User: How does an antibody grip a surface crowded with carboxylates, which are costly to pull out of water? My target is an HMA domain-containing protein from Bacillaceae.

Target sequence: MPHNTLFIKEAHGHDNIQKLESFLMNVPGIERVLVDTDDGEIKVEYDDDQIELQEITTNIESEGFHIEIK

Starting antibody Fv: VH: EVQLVQSGAEVKKPGESLKISCKGSGYTLTNRIIAWVRQMPGKGLEWMGMINLKSSSARYSPSFQGQVTISADKSITTAYLQWSSLKASDTAMYYCARLKRTRKEYSIYWGQGTLVTVSS VL: DIVMTQTPLSSPVTLGQPASISCRSSQSVLDIQGKNRLSWLQQRPGQPPRLLIYKASNRASGVPDRFSGSGAGTDFTLKISRVEAEDVGVYYCMQDLTGPATFGGGTKVEIK

Predicted starting complex, target first:
Amino acid sequence: MPHNTLFIKEAHGHDNIQKLESFLMNVPGIERVLVDTDDGEIKVEYDDDQIELQEITTNIESEGFHIEIK
Amino acid sequence: EVQLVQSGAEVKKPGESLKISCKGSGYTLTNRIIAWVRQMPGKGLEWMGMINLKSSSARYSPSFQGQVTISADKSITTAYLQWSSLKASDTAMYYCARLKRTRKEYSIYWGQGTLVTVSS
Amino acid sequence: DIVMTQTPLSSPVTLGQPASISCRSSQSVLDIQGKNRLSWLQQRPGQPPRLLIYKASNRASGVPDRFSGSGAGTDFTLKISRVEAEDVGVYYCMQDLTGPATFGGGTKVEIK
């Protein structure tokens, strides 16, 4: 099961983290979401037969979040 | 089979409102983003914005923010592009598009286009 | 926004001869998985665009093998090894690394 780590600019408040986690768990193909609260790091585990990373990042962006490339 | 069917061509006058549609069929559970693309006569493609059909959240290209409204009706898998007051410079072909990106498939599904003509 | 610049604007080509189209991005389109998020589209006269190449070098389903893509980072090329009459149209590069997606200005391929 593939996983990737993303850094999301807005993932620095308890409310934003909870909103993001809740949203991502509703995206079909996402299996698990784990958030490191200190730096906006989010680990996403997904079924790549249903979705790939590009689609996940597009969904995140569509909700108004910004993904930082590091 | 994924298909996007757009509403028919429109001939309008400046100042009129307009709402055009893009209805999806064959939609898979994992592919819920619809984008709108403008092509002015004789010009290239411009990405206007996108909408998540599940959440109805829309995001716009900076050039189009505040110029149009992108909305959705999830119950009929339809996205909309809407103007409150058309300008002659809105004359263009408007496409909707859907990317399907999985390990097995990378595809772009395009609507047939909606020609909007705005003239006095 | 990532600006995509295409050259040439027009490519008149004799049937059966090769064509080459260049695309340059204002910043790298390399994603965190090491993939170049660069696509090539074909728009035949009077039709919607069609995906030809994704992730710089992968042909989309049903695309003939005379089409090939190459490049990395900021510089990309679409090649048609032997141009056929059905290849007439406008070709666009597109990045989908970040939203909003952006397109090159297009290259018109025509038979001379």

Expert: It has to replace that water with hydrogen bonds and opposite charges while fitting the surface's shape. The structures and binding effects discussed here are all inferred by computation, not measured. Numbering is sequential along each chain rather than following an antibody scheme.

In the starting model, VH CDR-H3 lies along the target from Asp48 to Glu55, and CDR-H2 meets the helix bearing target Asn59 and Glu63. VL contacts include target Glu52, Leu53, Gln54 and Glu61. Each mutant is compared with the incumbent, the best design so far.

User: What does VH Tyr106→Leu, in CDR-H3, do?

Expert: It is predicted to be strongly deleterious. The tyrosine only grazes target Glu52, yet with leucine the complex cannot be modelled reliably. So slight a contact does not explain the loss; the ring may support the loop's shape.

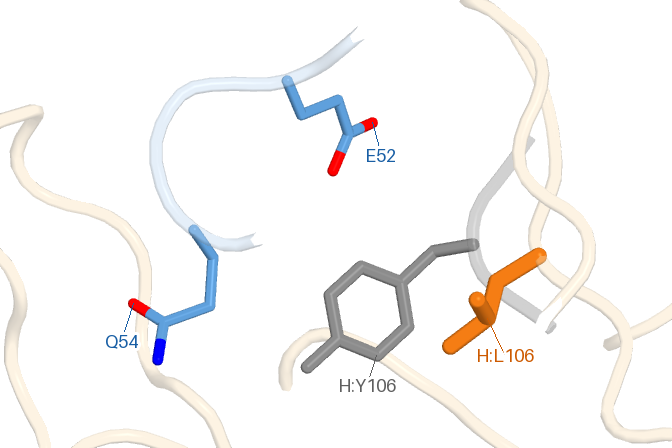
VH Tyr106→Leu near target Glu52 and Gln54, with the old side chain gray, the new one orange and target residues blue. Throughout, dashed lines are the polar contacts of just the one model drawn; the text counts only contacts that most of the models share.

User: What about VH Lys104→Ala in CDR-H3 with VL Lys55→Ser in CDR-L2?

Expert: The pair is predicted to diminish binding greatly. In the incumbent, VH Lys104 brushes target Asp49, and VL Lys55 forms a salt bridge with target Glu52. The mutant has no dependable binding orientation. Removing positive charge opposite an acidic loop is a plausible cause, though neither substitution is isolated.

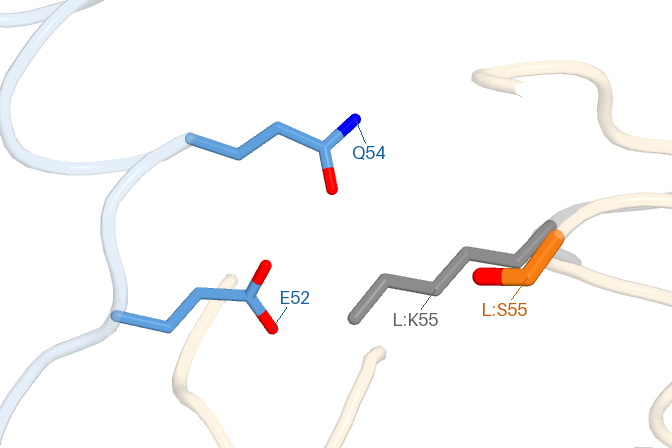
VL Lys55→Ser, laid onto the earlier design's pose, with target Glu52 and Gln54.

User: And VH Arg103→Lys, in CDR-H3?

Expert: This is predicted to be neutral, so the incumbent stays. Lysine retains the backbone hydrogen bond, packing and salt bridge with target Asp48, but lacks arginine's bridge to target Asp49. That bridge appears dispensable while the rest holds.

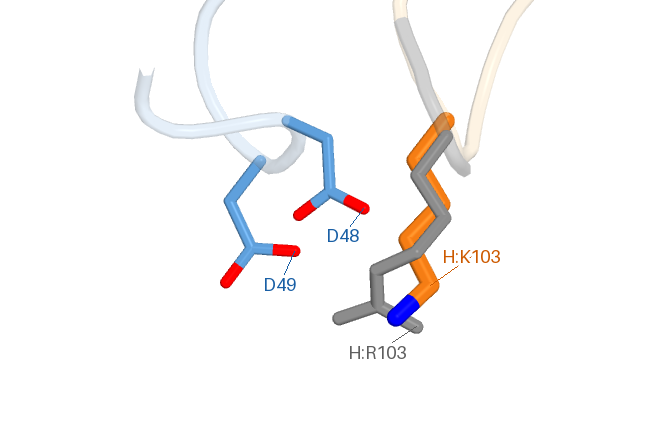
VH Arg103→Lys beside target Asp48 and Asp49.

User: How does VL Gly99→Thr, in CDR-L3, fare?

Expert: It is predicted to boost binding, and this mutant becomes the incumbent. Glycine offers target Glu61 only a backbone hydrogen bond, whereas threonine both hydrogen-bonds to it and rests against it. A small side chain with a hydroxyl and a methyl probably suits glutamate's charged tip and nonpolar stem.

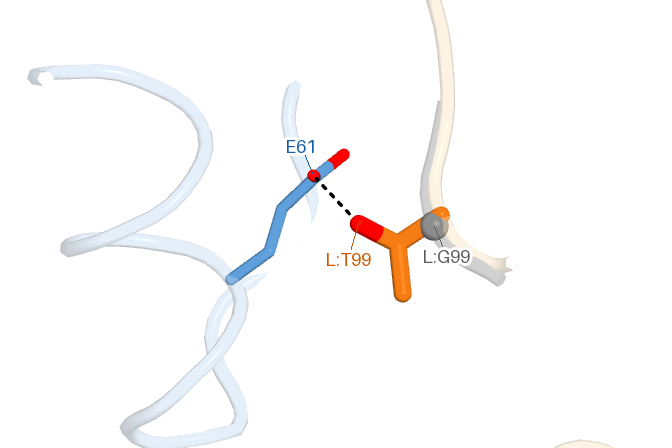
VL Gly99→Thr beside target Glu61.

User: What happens with VL Arg37→Pro in CDR-L1 plus VL Asp96→Pro in CDR-L3?

Expert: Together they are predicted to be highly deleterious. VL Arg37 bridges to target Glu52 and lies against Gln54 in the incumbent, while its replacement scarcely reaches Gln54. VL Pro96 contacts Gln54 without the aspartate's backbone hydrogen bond. VH Arg101 also loses hydrogen bonds to target Glu52 and Thr58, although VH Arg59 gains contacts around target His66. The prolines may distort the loops as well as remove polar interactions.

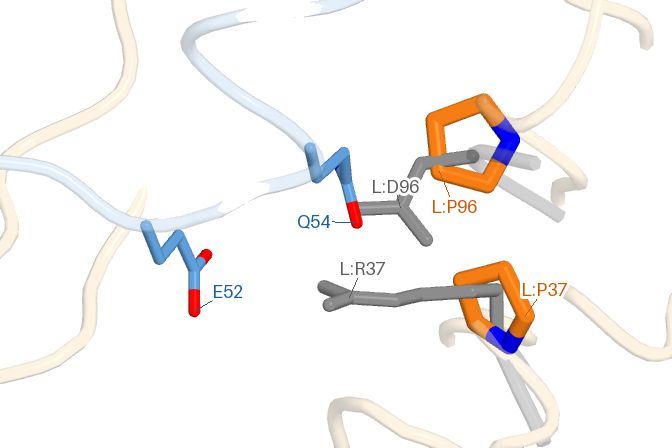
VL Arg37→Pro and VL Asp96→Pro with target Glu52 and Gln54.

User: And VL Arg37→Lys alone?

Expert: It is predicted to diminish binding sharply. Lysine preserves the salt bridge to target Glu52 and the contact with Gln54, and only VH Arg101's packing against Glu52 disappears. The contacts hardly account for so large an effect. Arginine's broad, flat guanidinium may supply a geometry that charge alone cannot.

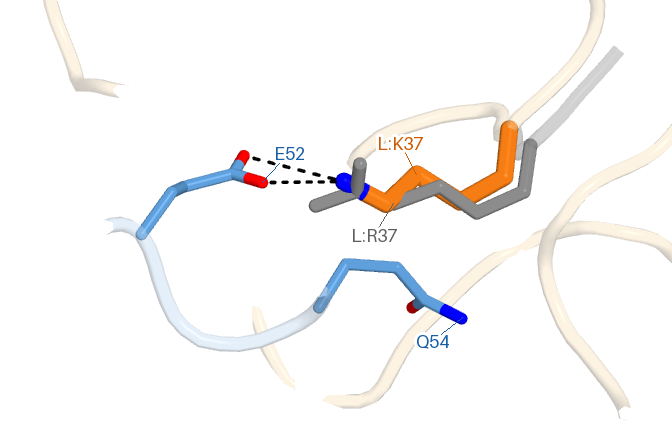
VL Arg37→Lys with target Glu52 and Gln54.

User: What does VH Thr102→Ile do in CDR-H3?

Expert: A strongly deleterious effect is predicted. Threonine nestles against target Asp49 and Gln50, and with isoleucine no trustworthy complex emerges. This polar loop may accommodate a larger, wholly nonpolar side chain poorly.

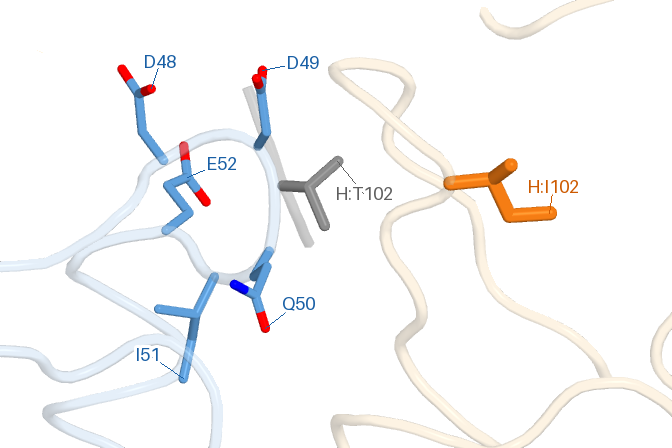
VH Thr102→Ile, laid onto the earlier design's pose, with target Asp48 through Glu52.

User: How about VH Arg32→Leu in CDR-H1 with VL Ala101→Tyr in CDR-L3?

Expert: This mutant is predicted to be beneficial, and both substitutions join the incumbent. Neither old residue contacts the target consistently. VH Leu32 now meets the nonpolar target residues Val27 and Pro28, and VL Tyr101 reaches far enough to hydrogen-bond with target Thr58.

Elsewhere, VH Lys54 gains contact with target Asn26 and VL Thr98 bonds to target Glu61, while VH Arg59 loses its bond to that glutamate's backbone. The hydrophobic contact, the new hydrogen bonds or both could be responsible.

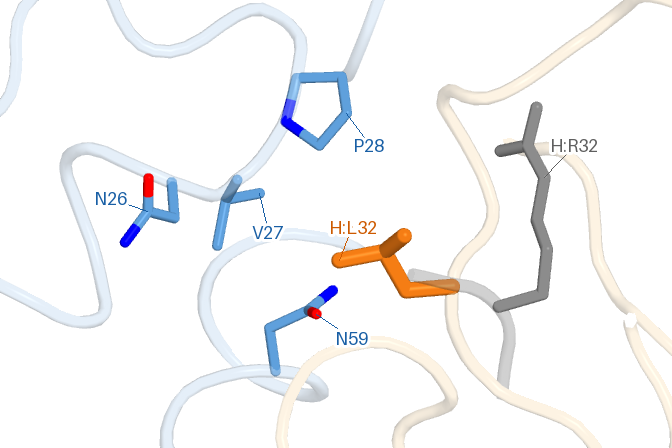
VH Arg32→Leu with target Asn26, Val27, Pro28 and Asn59.

User: What about VH Ser57→Val in CDR-H2 with VL Thr99→Gly?

Expert: These are predicted to diminish binding greatly. Valine touches target Ser62 and Glu63 but has no hydroxyl to keep serine's hydrogen bond to Glu63. Glycine gives up threonine's hydrogen bonds and nearly all contact with target Glu61. VH Leu32 also leaves target Val27 and Pro28, suggesting that the disturbance spreads beyond the helix.

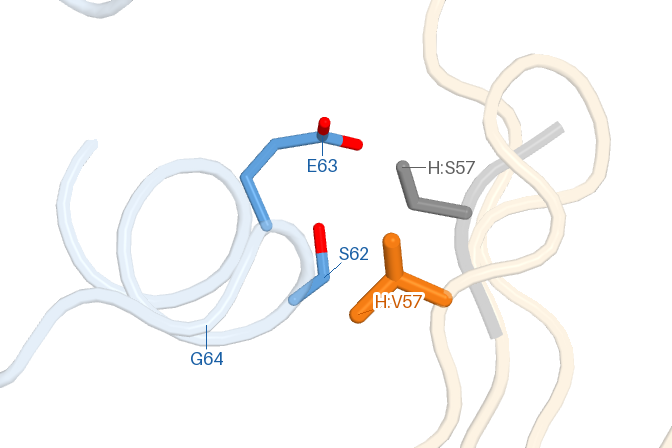
VH Ser57→Val with target Ser62, Glu63 and Gly64.

User: And VH Arg103→Ala with VL Thr99→Gly?

Expert: The combination is predicted to be severely deleterious. Alanine keeps the backbone hydrogen bond and packing with target Asp48 but forfeits the salt bridges to Asp48 and Asp49. Glycine again makes only glancing contact with target Glu61. A new bridge from VH Lys104 to Asp49 apparently cannot compensate, and each substitution's share of the loss is unknown.

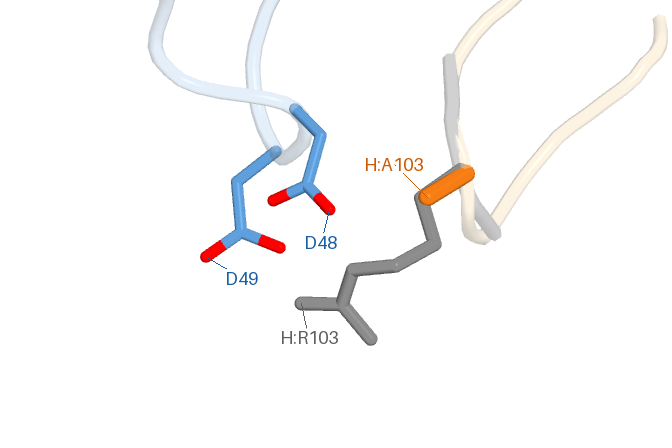
VH Arg103→Ala beside target Asp48 and Asp49.

User: What comes of VH Thr30→Ser in CDR-H1 with VH Thr102→Asn?

Expert: They are predicted to diminish binding. VH Thr30 lies against target Gln50 and hydrogen-bonds to its backbone, whereas serine merely skims target Pro28. VH Asn102 keeps threonine's contacts, adding a bond to the backbone of target Asp49 and contact with Ile51. Losses at VH position 30 or elsewhere, including VH Leu32's contact with target Val27, may outweigh those gains.

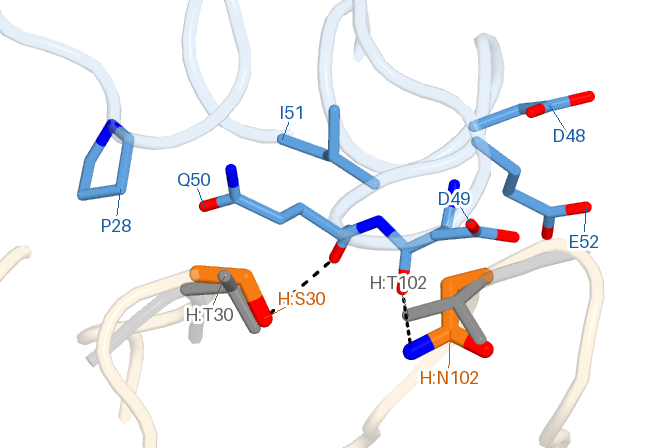
VH Thr102→Asn and VH Thr30→Ser with target Pro28 and Asp48 through Glu52.

User: How does VH Met50→His, in CDR-H2, fare?

Expert: It is predicted to be strongly deleterious. Methionine lies across target Glu61 and Ser62, while histidine finds no lasting contact. The antibody shifts, VH Leu32 leaves target Val27 and Pro28, and VH Asn52 loses its hydrogen bond to Ser62. A flexible nonpolar chain seems to fit against this helix better than a rigid polar ring.

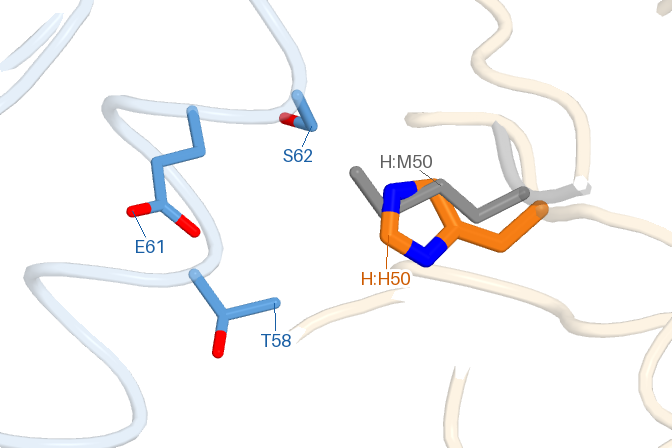
VH Met50→His with target Thr58, Glu61 and Ser62.

User: What about VH Arg59→Glu in CDR-H2 with VH Thr102→Gly?

Expert: This pair is predicted to diminish binding drastically. In the incumbent, the arginine contacts target Ser62 and Gly64, and the threonine contacts target Asp49 and Gln50. The mutant cannot be placed on the target with confidence. Glutamate may be repelled by the acidic helix, and glycine may loosen CDR-H3, but their effects cannot be separated.

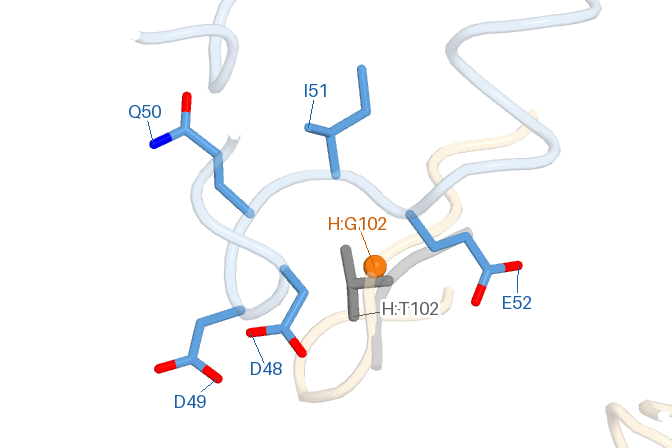
VH Thr102→Gly with target Asp48 through Glu52.

User: And VH Lys54→Leu, in CDR-H2?

Expert: Leucine is predicted to boost binding and enters the incumbent. Lysine contacts only target Asn26, while leucine also reaches Phe23 and Val27. VH Asn52 and Ser55 close in on Phe23 too, although VH Ile33 and Ser57 lose some packing. Covering this hydrophobic patch with an uncharged, branched side chain probably explains the gain.

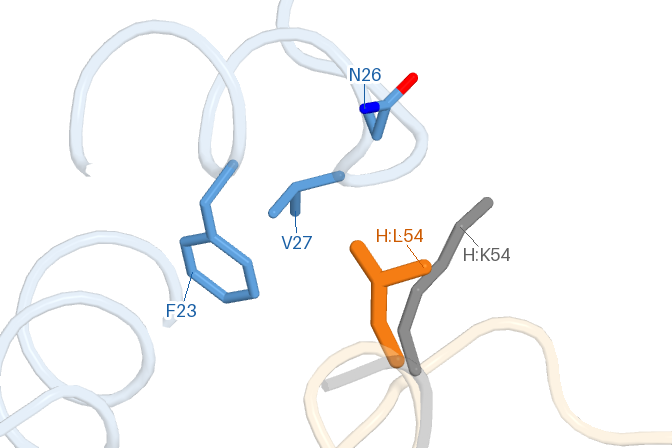
VH Lys54→Leu with target Phe23, Asn26 and Val27.

User: What happens with VL Arg37→Tyr plus VL Lys55→Asn?

Expert: The mutant is predicted to be deleterious. Both original residues form salt bridges with target Glu52. Tyrosine keeps only the contact with target Gln54, and asparagine has no steady partner. Depriving Glu52 of these positive charges is a likely cause, though VL Leu97 also loses its backbone hydrogen bond to Gln54.

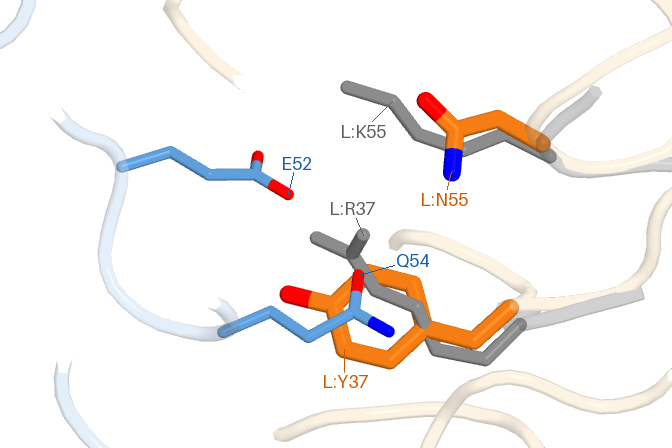
VL Arg37→Tyr and VL Lys55→Asn with target Glu52 and Gln54.

User: How about VH Ser57→Val with VL Thr99→Ile?

Expert: These substitutions are predicted to diminish binding. Valine touches target Glu63 without serine's hydrogen bond. Isoleucine keeps the packing and backbone hydrogen bond with target Glu61 but loses the side-chain bond. Each removes a hydroxyl facing a carboxylate, which suggests that nonpolar contact is an inadequate replacement at one or both positions.

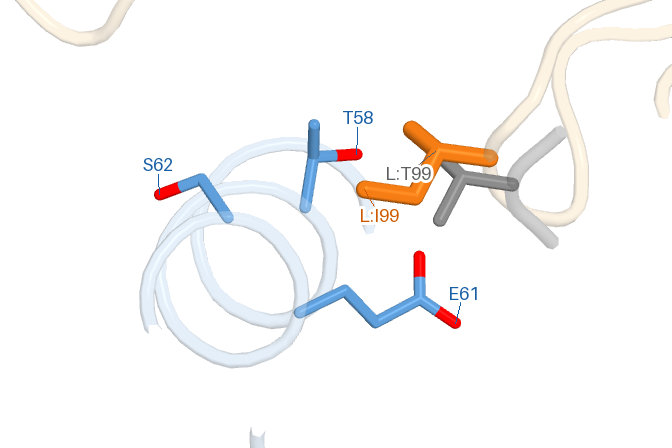
VL Thr99→Ile with target Thr58, Glu61 and Ser62.

User: Which design is best overall?

Expert: It is the incumbent carrying VH Arg32→Leu, VH Lys54→Leu, VL Gly99→Thr and VL Ala101→Tyr. Together these are predicted to boost binding greatly over the start, and the interface is modelled with confidence.

Final design: VH: EVQLVQSGAEVKKPGESLKISCKGSGYTLTNLIIAWVRQMPGKGLEWMGMINLLSSSARYSPSFQGQVTISADKSITTAYLQWSSLKASDTAMYYCARLKRTRKEYSIYWGQGTLVTVSS VL: DIVMTQTPLSSPVTLGQPASISCRSSQSVLDIQGKNRLSWLQQRPGQPPRLLIYKASNRASGVPDRFSGSGAGTDFTLKISRVEAEDVGVYYCMQDLTTPYTFGGGTKVEIK

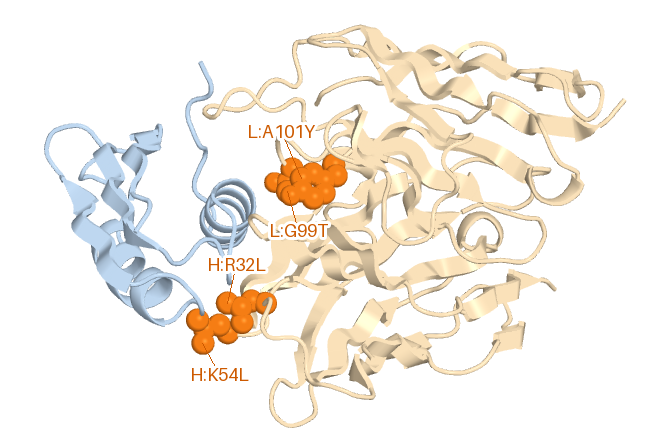
The whole final complex, with the target pale blue, the binder pale orange and side chains that differ from the start as orange spheres.

User: What does this target want from a binder?

Expert: The predictions favor positive charge along the target's acidic stretch: VH Arg103 at Asp48 and Asp49, VH Arg101 at Glu55, and VL Arg37 and Lys55 at Glu52. Lysine can stand in at VH position 103, but not at VL position 37.

Along the target helix, they favor hydroxyl groups, with VL Thr99 at Glu61 and probably VH Ser57 at Glu63 and VL Tyr101 at Thr58, alongside the flexible VH Met50. The target's patch around Phe23 and Val27 suits nonpolar side chains, most clearly VH Leu54 and possibly VH Leu32.

The predictions disfavor stripping away those charges or hydroxyls, placing prolines together at VL positions 37 and 96, and putting histidine at VH position 50 or isoleucine at VH position 102. They also favor keeping VH Tyr106, however little of the target it touches.